# Side-chain swaps in an antibody Fv against acyl carrier protein

The target is bacterial acyl carrier protein: MDVKESVKKIICEQLSVAEEDVVPEASFVDDLGADSLDLVEMIMAMEEAFDVSIADEDAEKIKTVQDAYAYIEAASN

The starting Fv, with VH and VL each numbered sequentially: VH: QVQLVQSGAEVKKPGASVKVSCKAFGYIDDDSTVHWVRQAPGQGLEWVGWIIPSIDITRYAQKFQGRVTMTRDTSISTAYMELSRLRSDDTAVYYCARSEYRGGKALESWGQGTMVTVSS VL: DIQMTQSPSSVSASVGDRVTIACQASQYIKIYLNWYQQRPGKAPQLLIYKASNLHSGVPSRFSGSGSGTDFTLTINSLQPEDFATYYCQQGRDQPLTFGGGTKLEIK

Structure prediction before any mutation:
Amino acid sequence: MDVKESVKKIICEQLSVAEEDVVPEASFVDDLGADSLDLVEMIMAMEEAFDVSIADEDAEKIKTVQDAYAYIEAASN
Amino acid sequence: QVQLVQSGAEVKKPGASVKVSCKAFGYIDDDSTVHWVRQAPGQGLEWVGWIIPSIDITRYAQKFQGRVTMTRDTSISTAYMELSRLRSDDTAVYYCARSEYRGGKALESWGQGTMVTVSS
Amino acid sequence: DIQMTQSPSSVSASVGDRVTIACQASQYIKIYLNWYQQRPGKAPQLLIYKASNLHSGVPSRFSGSGSGTDFTLTINSLQPEDFATYYCQQGRDQPLTFGGGTKLEIK
Repeated sequence: MDVKESVKKIICEQLSVAEEDVVPEASFVDDLGADSLDLVEMIMAMEEAFDVSIADEDAEKIKTVQDAYAYIEAASN
Repeated sequence: QVQLVQSGAEVKKPGASVKVSCKAFGYIDDDSTVHWVRQAPGQGLEWVGWIIPSIDITRYAQKFQGRVTMTRDTSISTAYMELSRLRSDDTAVYYCARSEYRGGKALESWGQGTMVTVSS
Repeated sequence: DIQMTQSPSSVSASVGDRVTIACQASQYIKIYLNWYQQRPGKAPQLLIYKASNLHSGVPSRFSGSGSGTDFTLTINSLQPEDFATYYCQQGRDQPLTFGGGTKLEIK
């Protein structure tokens, strides 16, 4: 399973959204309805799944599905 | 197909700075990360760092921390690497390379390289 | 840092030969090992990603295997264009690190 598929699966599970709504340009907050707890839990789920530590300053920049794809590809193990 | 075209060769004195550009041509809407890798004459490959152009996040190898800055201009699909306080052992070909979403950080497309020569 | 050790550092071979190049990581990297070919005066080119996956456009005479710490690049039936330097690279941890290279020369 590639990085995009793995990240998309986490987003669907953590935010309780359908796969067809998880498009690259979708905003977690504005388009996918995430609140602050959802974002923290989603970030933690990504950290565990990819064995990566996401600094708070980086987490602030991850606002869309595409941002998450890019960060996880670059930073994950 | 993505092509990466880099700026031309540079000759610098010790203590100067150099800024190398890397412009992407072709289909790039899934371009996630640009890496910089250097190769001293007759030597192997050494990773310098990466930038995620879309969100301006960078990571540098510790050896270059404090001397390298990676930036971008997304309006012209261009990434930059600036290396300061140059010394003779910075003489190398500097490559930009692009990775995609496959995991494992494979460098799939490479620029042609930019020779930076540091001599007094 | 994860150290990548390639062997041999050079090998002489003839067209049609089978050549095997080894790469060893100092730490467990699962399958996050990539192989590159660099012809003289040219940029490296990706051959194999994640240990065994052939990159698009790479001839089937190239193959990769291994996991954990020990990896192998195999070239079956060498062609004239295969005489180049080969590098392995781990993508598990930062800094990304490369092996020292294996120069494949015509005998």

All structures and binding effects here come from computer predictions, not measurements.

## Step 1: VH T33->V, I57->V and E100->L

VH T33 rests against target A74, VH I57 lies across target D58, K61 and Y71, and VH E100 grazes target E73. Together the swaps are predicted to strengthen binding, and the variant becomes the current lead.

All three positions keep their partners. VH K105 gains a hydrogen bond to the target backbone at E73, while VH G103 and VL Q94 lose hydrogen bonds and VH Y101 leaves target Y69. Removing a negative charge beside E73 may help, though no swap is tested alone.

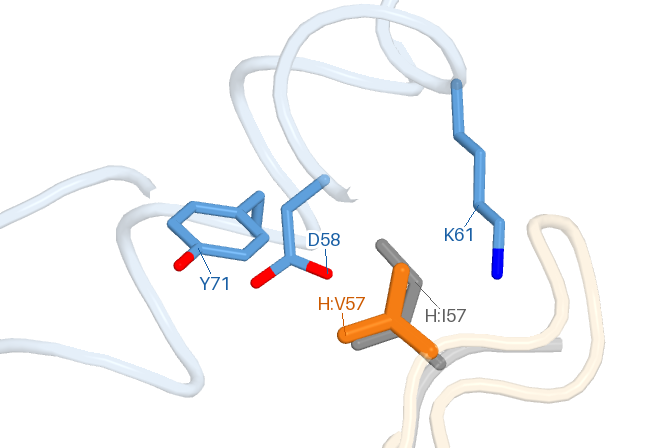
VH I57->V beside target D58, K61 and Y71, with the old side chain gray, the new one orange and target residues blue. The close-ups each come from a single predicted structure, whose polar contacts are dashed; only those that persist from model to model count as bonds in the text.

## Step 2: VH I55->L, D56->G and K105->R

VH I55 touches target D67 and Y71, and the VH D56 backbone hydrogen-bonds to target K61. VH K105 leans on target A74 and bonds to the backbone of E73 and S76. This set ranks lower and is dropped.

VH L55 adds contact with K61, but G56 only brushes it. VH R105 bonds to the target backbone at A75 and S76, giving up E73 and A74. A more flexible CDR-H2 or a poorly placed arginine could be responsible.

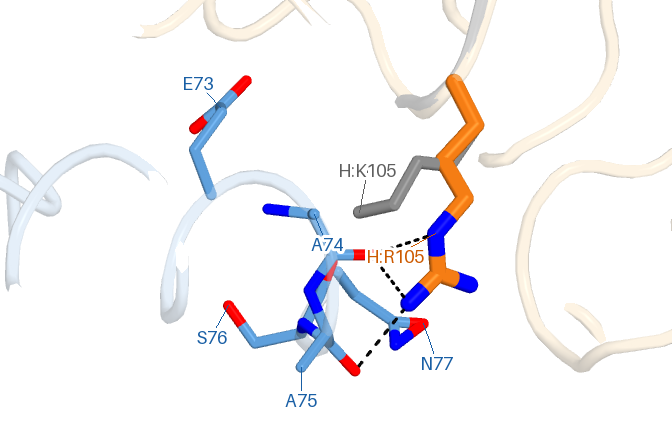
VH K105->R beside target residues E73 through N77.

## Step 3: VH R102->N

In CDR-H3, R102 lies against target D2 while its backbone hydrogen-bonds to target E73. Asparagine is predicted to strengthen binding and is carried forward.

The backbone bond survives, the D2 contact goes, and VL Q94 regains its bond to the target backbone at A74. Arginine beside aspartate looks attractive, but no salt bridge is modelled between them, so a shorter side chain may fit more easily at little cost.

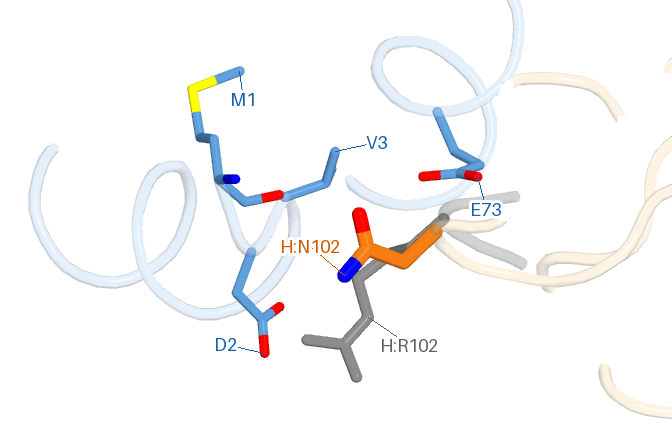
VH R102->N near target M1, D2, V3 and E73.

## Step 4: VH V57->Y and VL Y32->H

VH V57 sits against target D58, K61 and Y71, and VL Y32 just reaches target N77. The pair ranks far below the current lead, which stays.

No reliable bound arrangement emerges, so there are no new contacts to read. Tyrosine may be too bulky for the space valine fills, but the histidine could also contribute.

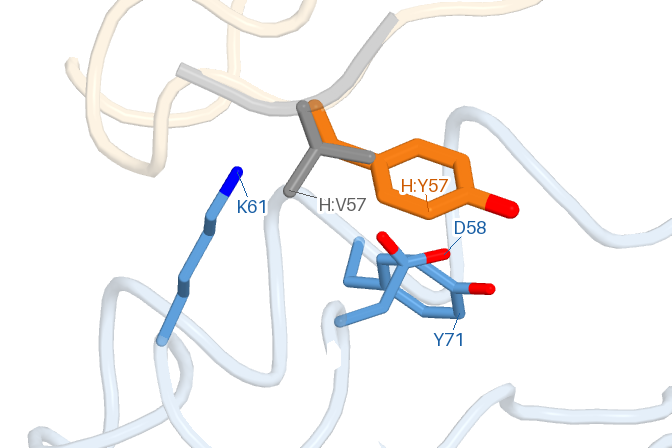
VH V57->Y, overlaid on the earlier design's pose, with target D58, K61 and Y71.

## Step 5: VH V33->T and V57->I

Both swaps restore starting residues, where VH V33 touches target A74 and VH V57 touches target D58, K61 and Y71. The result ranks higher and takes over as the current lead.

The partners are unchanged. Isoleucine may fill its space better, or threonine's hydroxyl may suit its surroundings. In hindsight, VH L100, which stays, is the likeliest source of the gain in step 1.

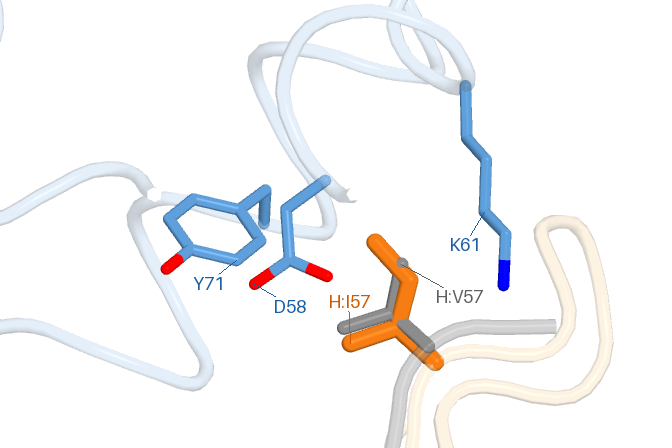
VH V57->I against target D58, K61 and Y71.

## Step 6: VH N102->S

VH N102 meets target E73 through a backbone hydrogen bond. With serine, predicted binding is about the same, so asparagine stays.

Serine makes the same bond. Because the main chain supplies it, one small polar side chain can probably stand in for another.

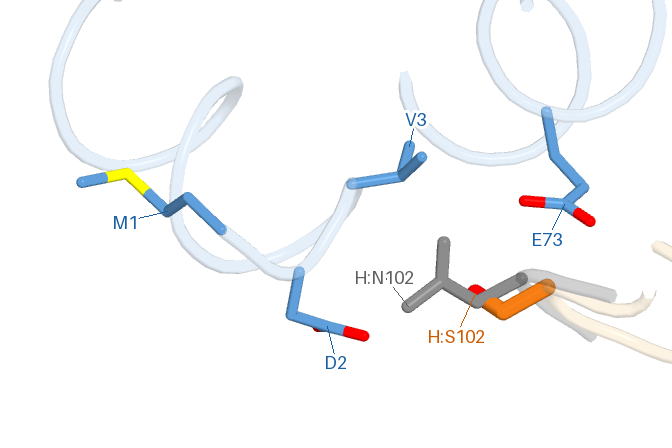
VH N102->S near target D2, V3 and E73.

## Step 7: VH I57->V, Y101->F and N102->S

VH Y101 contacts target D2, K4 and E73, hydrogen-bonding to D2 and the K4 backbone. VH I57 covers target D58, K61 and Y71, and the VH N102 backbone bonds to E73. The ranking hardly moves, and none of the swaps is kept.

VH F101 loses the hydrogen bonds but settles against target V3, K4, Y69 and E73. VH V57 lets go of K61, S102 keeps its bond, and I55 reaches target Y71. New nonpolar contact may offset the missing hydroxyl.

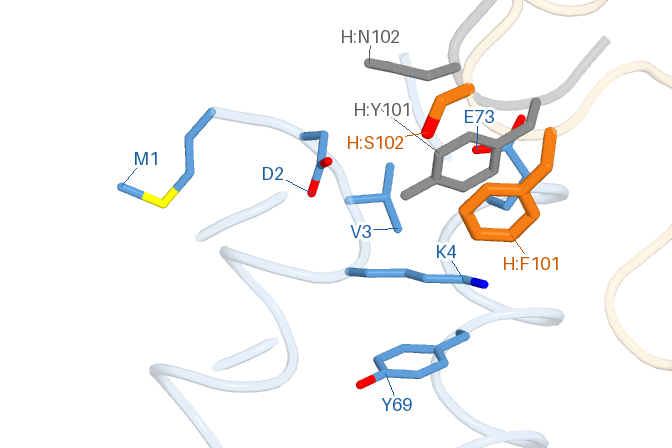
VH Y101->F and N102->S with target D2, V3, K4, Y69 and E73.

## Step 8: VH D31->L, VH K105->L and VL Q94->T

VH D31 forms a salt bridge with target K4 and touches A70. VH K105 bonds to the target backbone at E73 and S76 and rests on A74, which VL Q94 skims. The combination is predicted to weaken binding sharply and is discarded.

VH L31 lies against target K4, Q66, Y69 and A70, VH L105 retains only A74, and VL T94 has no lasting contact. Added hydrophobic surface apparently cannot replace the lost polar interactions, though each swap's share is unknown.

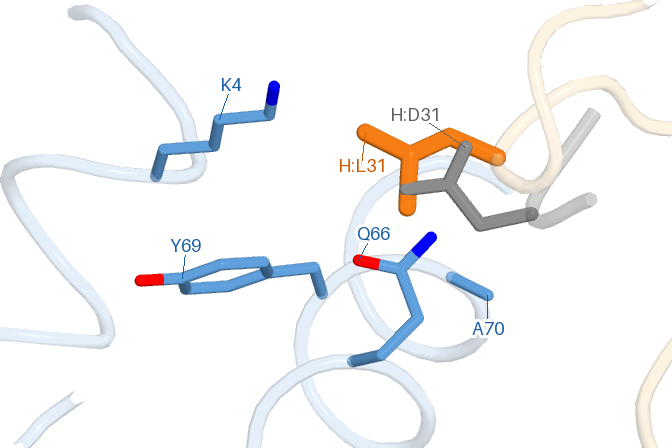
VH D31->L among target K4, Q66, Y69 and A70.

## Step 9: VH D31->Q

Here VH D31, which pairs with target K4 and touches A70, changes alone. The variant ranks about level with the current lead and is not adopted.

Glutamine hydrogen-bonds to K4 and touches target Q66. A neutral polar partner seems sufficient for that lysine, so losing the salt bridge is unlikely to explain step 8 by itself.

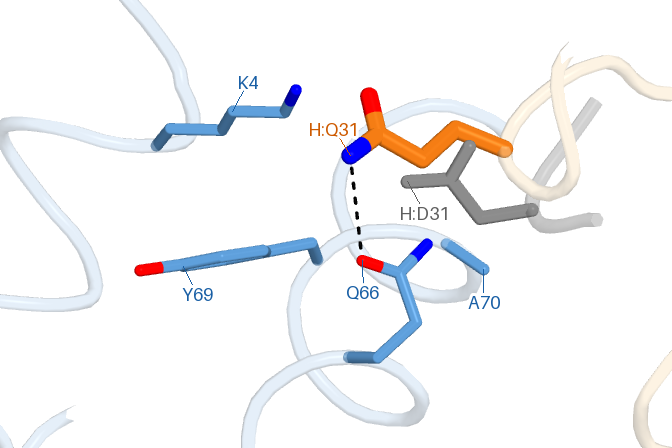
VH D31->Q among target K4, Q66, Y69 and A70.

## Step 10: VH S99->P, VH N102->D and VL R92->Y

VH S99 has no consistent target contact, the VH N102 backbone bonds to target E73, and VL R92 grazes target N77. Predicted binding changes little, leaving the current lead in place.

These contacts carry over, but VH D102 now sits near the like charge of target D2. VH D31 also loses its salt bridge and lies near acidic target D67. The contacts do not explain why these apparent penalties are tolerated.

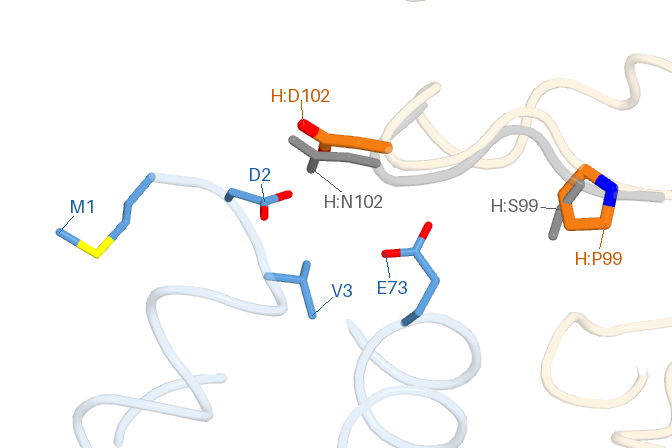
VH N102->D and S99->P with target D2, V3 and E73.

## Step 11: VH S99->P and Y101->F

VH S99 has no regular target partner, whereas VH Y101 hydrogen-bonds to target D2 and the K4 backbone and touches E73. This pairing ranks lower and is set aside.

VH F101 contacts target V3, K4, Y69 and E73, and P99 stays uninvolved. The VH D31 salt bridge and the packing of VL Y32 against target N77 are lost, although VH I55 gains target K61. Both swaps have appeared in neutral combinations, so perhaps a proline-stiffened loop copes poorly without tyrosine's hydrogen bonds.

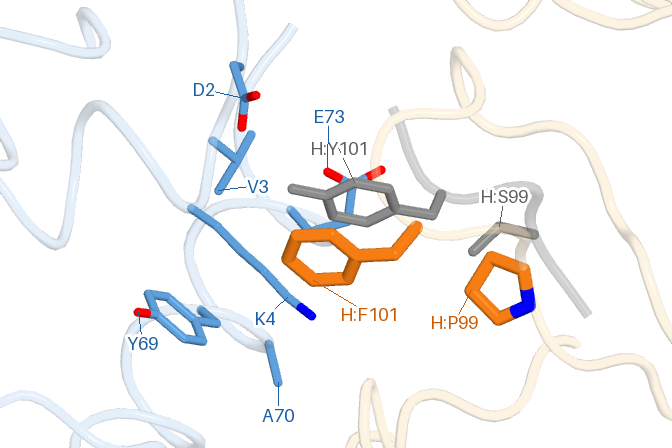
VH Y101->F and S99->P with target D2, V3, K4, Y69 and E73.

## Step 12: VH W50->Y

In CDR-H2, W50 presses against target A74. Tyrosine leaves predicted binding essentially unchanged, and tryptophan is retained.

The smaller ring still covers A74, while VH D31 picks up target Y69 and VH I55 picks up target Y71. Either aromatic probably offers enough surface for an alanine methyl group.

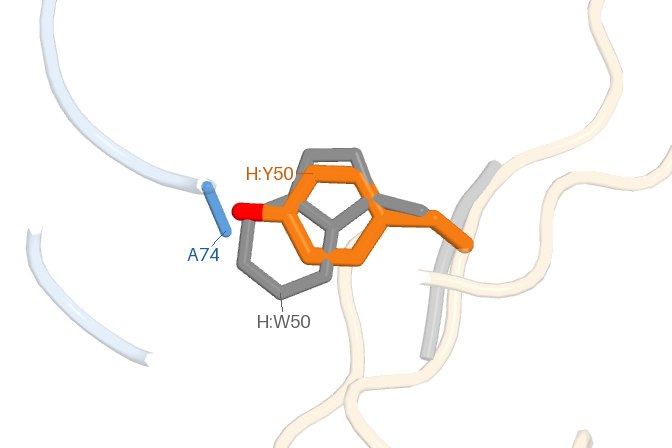
VH W50->Y against target A74.

## Step 13: VH D30->S, R59->T and G104->A

VH R59 makes a salt bridge with target D58 and a hydrogen bond to Y71. VH D30 lightly touches target Q66, as VH G104 does target N77. The variant falls far down the ranking and is rejected.

The Fv shifts on the target. VH T59 only hydrogen-bonds to D58, S30 disengages, and A104 skims target S76 and N77. VH D31 trades its salt bridge for a position near acidic target E73, VH I52 leaves target A70, and VH D56 loses its bond to target K61. Arginine's reach and charge may hold the orientation, although replacing a loop glycine could also disturb it.

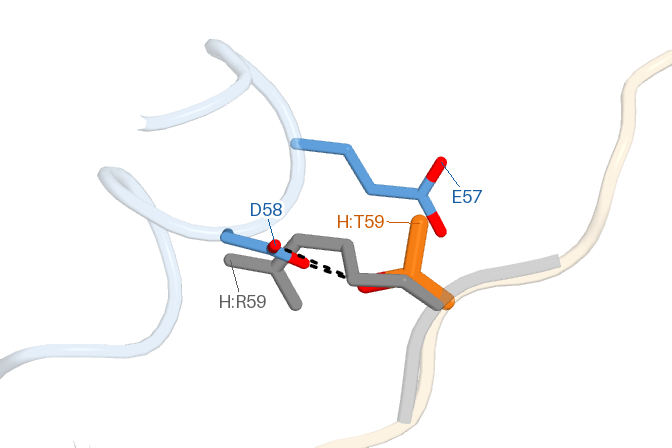
VH R59->T near target E57 and D58, with the old binder overlaid on the new pose.

## Step 14: VH T33->V and Y101->F

VH T33 contacts target A74, and VH Y101 engages target D2, K4 and E73. No clear change in binding is predicted, so the current lead stands.

Valine, similar in shape to threonine, keeps A74. Phenylalanine again exchanges hydrogen bonds for contact with target V3 and Y69, suggesting that the ring matters more than the hydroxyl.

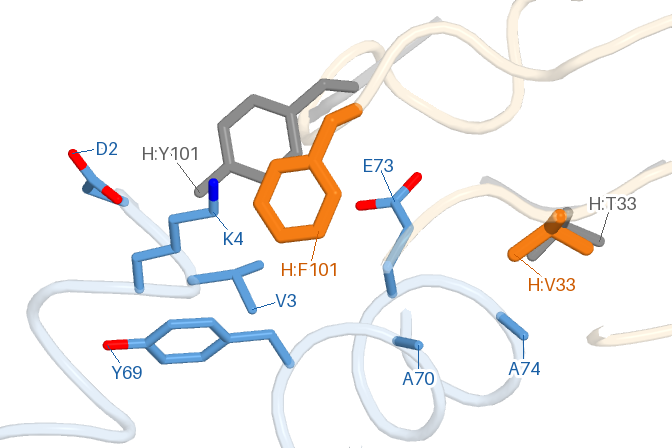
VH Y101->F and T33->V with target D2, V3, K4, Y69, E73 and A74.

## Step 15: VH R59->F and K105->D

VH R59 bonds to target D58 and Y71, while VH K105 rests on target A74 and bonds to the backbone of E73 and S76. Predicted binding weakens greatly, and neither swap is kept.

The Fv cannot be placed with any certainty. Phenylalanine cannot form a salt bridge and aspartate cannot donate hydrogen bonds to backbone carbonyls, so either swap could remove an anchor. Losing positive charge probably also hurts against so acidic a target.

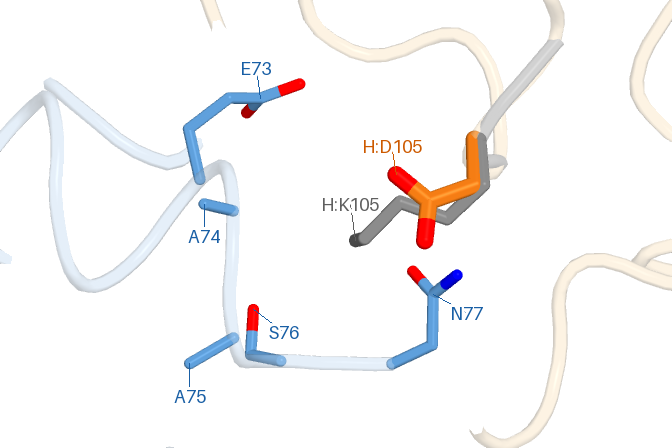
VH K105->D, overlaid on the earlier design's pose, with target E73 through N77.

## Step 16: VL G91->Y

In CDR-L3, the G91 backbone hydrogen-bonds to target N77. The tyrosine variant ranks roughly even with the current lead and does not replace it.

Tyrosine lies against N77 instead. VH I55 reaches target Y71 and VH N102 gains bonds to target D2 and the V3 backbone, but VH K105 loses hold of target E73 and A74. The gains and losses plausibly cancel.

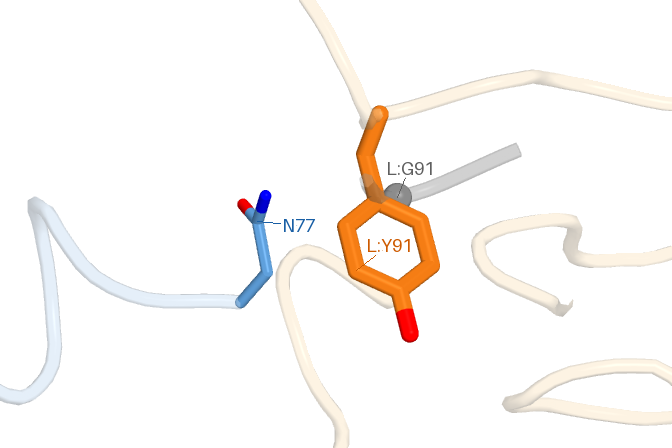
VL G91->Y beside target N77.

## Step 17: VH I52->T and Y101->F

VH I52 nestles among target A70, Y71 and A74, and VH Y101 contacts target D2, K4 and E73. This variant ranks much lower, so the current lead is unchanged.

VH T52 makes only glancing contact with its patch. VH F101 touches target V3, K4 and E73, and VH D31 adds packing against K4. Since phenylalanine is tolerated in steps 7 and 14, the smaller, more polar threonine is the main suspect, though it is never tested alone.

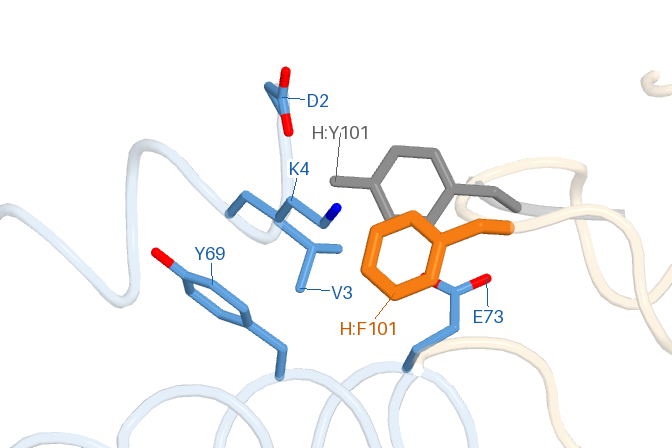
VH Y101->F with target D2, V3, K4, Y69 and E73.

## What this target wants from a binder

The best design is the one from step 5: VH: QVQLVQSGAEVKKPGASVKVSCKAFGYIDDDSTVHWVRQAPGQGLEWVGWIIPSIDITRYAQKFQGRVTMTRDTSISTAYMELSRLRSDDTAVYYCARSLYNGGKALESWGQGTMVTVSS VL: DIQMTQSPSSVSASVGDRVTIACQASQYIKIYLNWYQQRPGKAPQLLIYKASNLHSGVPSRFSGSGSGTDFTLTINSLQPEDFATYYCQQGRDQPLTFGGGTKLEIK

It differs from the start only by VH E100->L and R102->N, yet ranks far higher and has a confidently predicted interface.

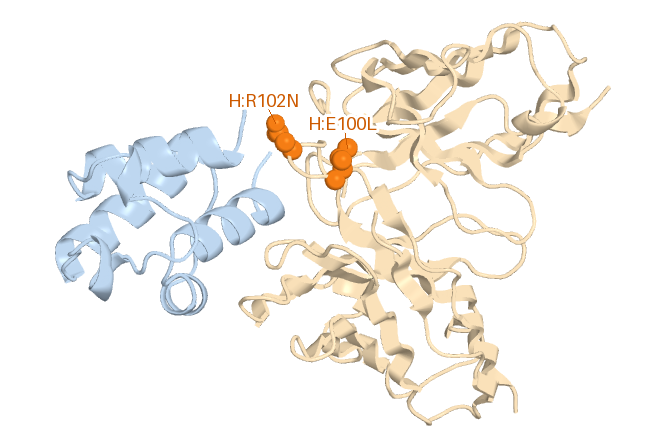
The whole final complex, with the target pale blue, the binder pale orange, and VH L100 and N102 as orange spheres.

The predictions favor a largely nonpolar cover over the target's helical patch at A70, Y71 and A74. That means isoleucine at VH 52, an aromatic at VH 50, threonine or valine at VH 33, and isoleucine or valine at VH 57.

Around that patch, they favor long, positive side chains: VH R59 for target D58 and Y71, and VH K105 for the target backbone at E73 and S76. Every variant replacing either ranks lower, although always alongside other swaps.

Toward the target's N-terminus, the predictions favor a polar partner for target K4 at VH 31, an aromatic at VH 101, and a short polar residue over arginine at VH 102. Leucine appears preferable to glutamate at VH 100, beside target E73.

The combinations predicted to weaken binding most suggest avoiding a small polar residue at VH 52, a bulky ring at VH 57, and loss of the positive side chains at VH 59 and 105.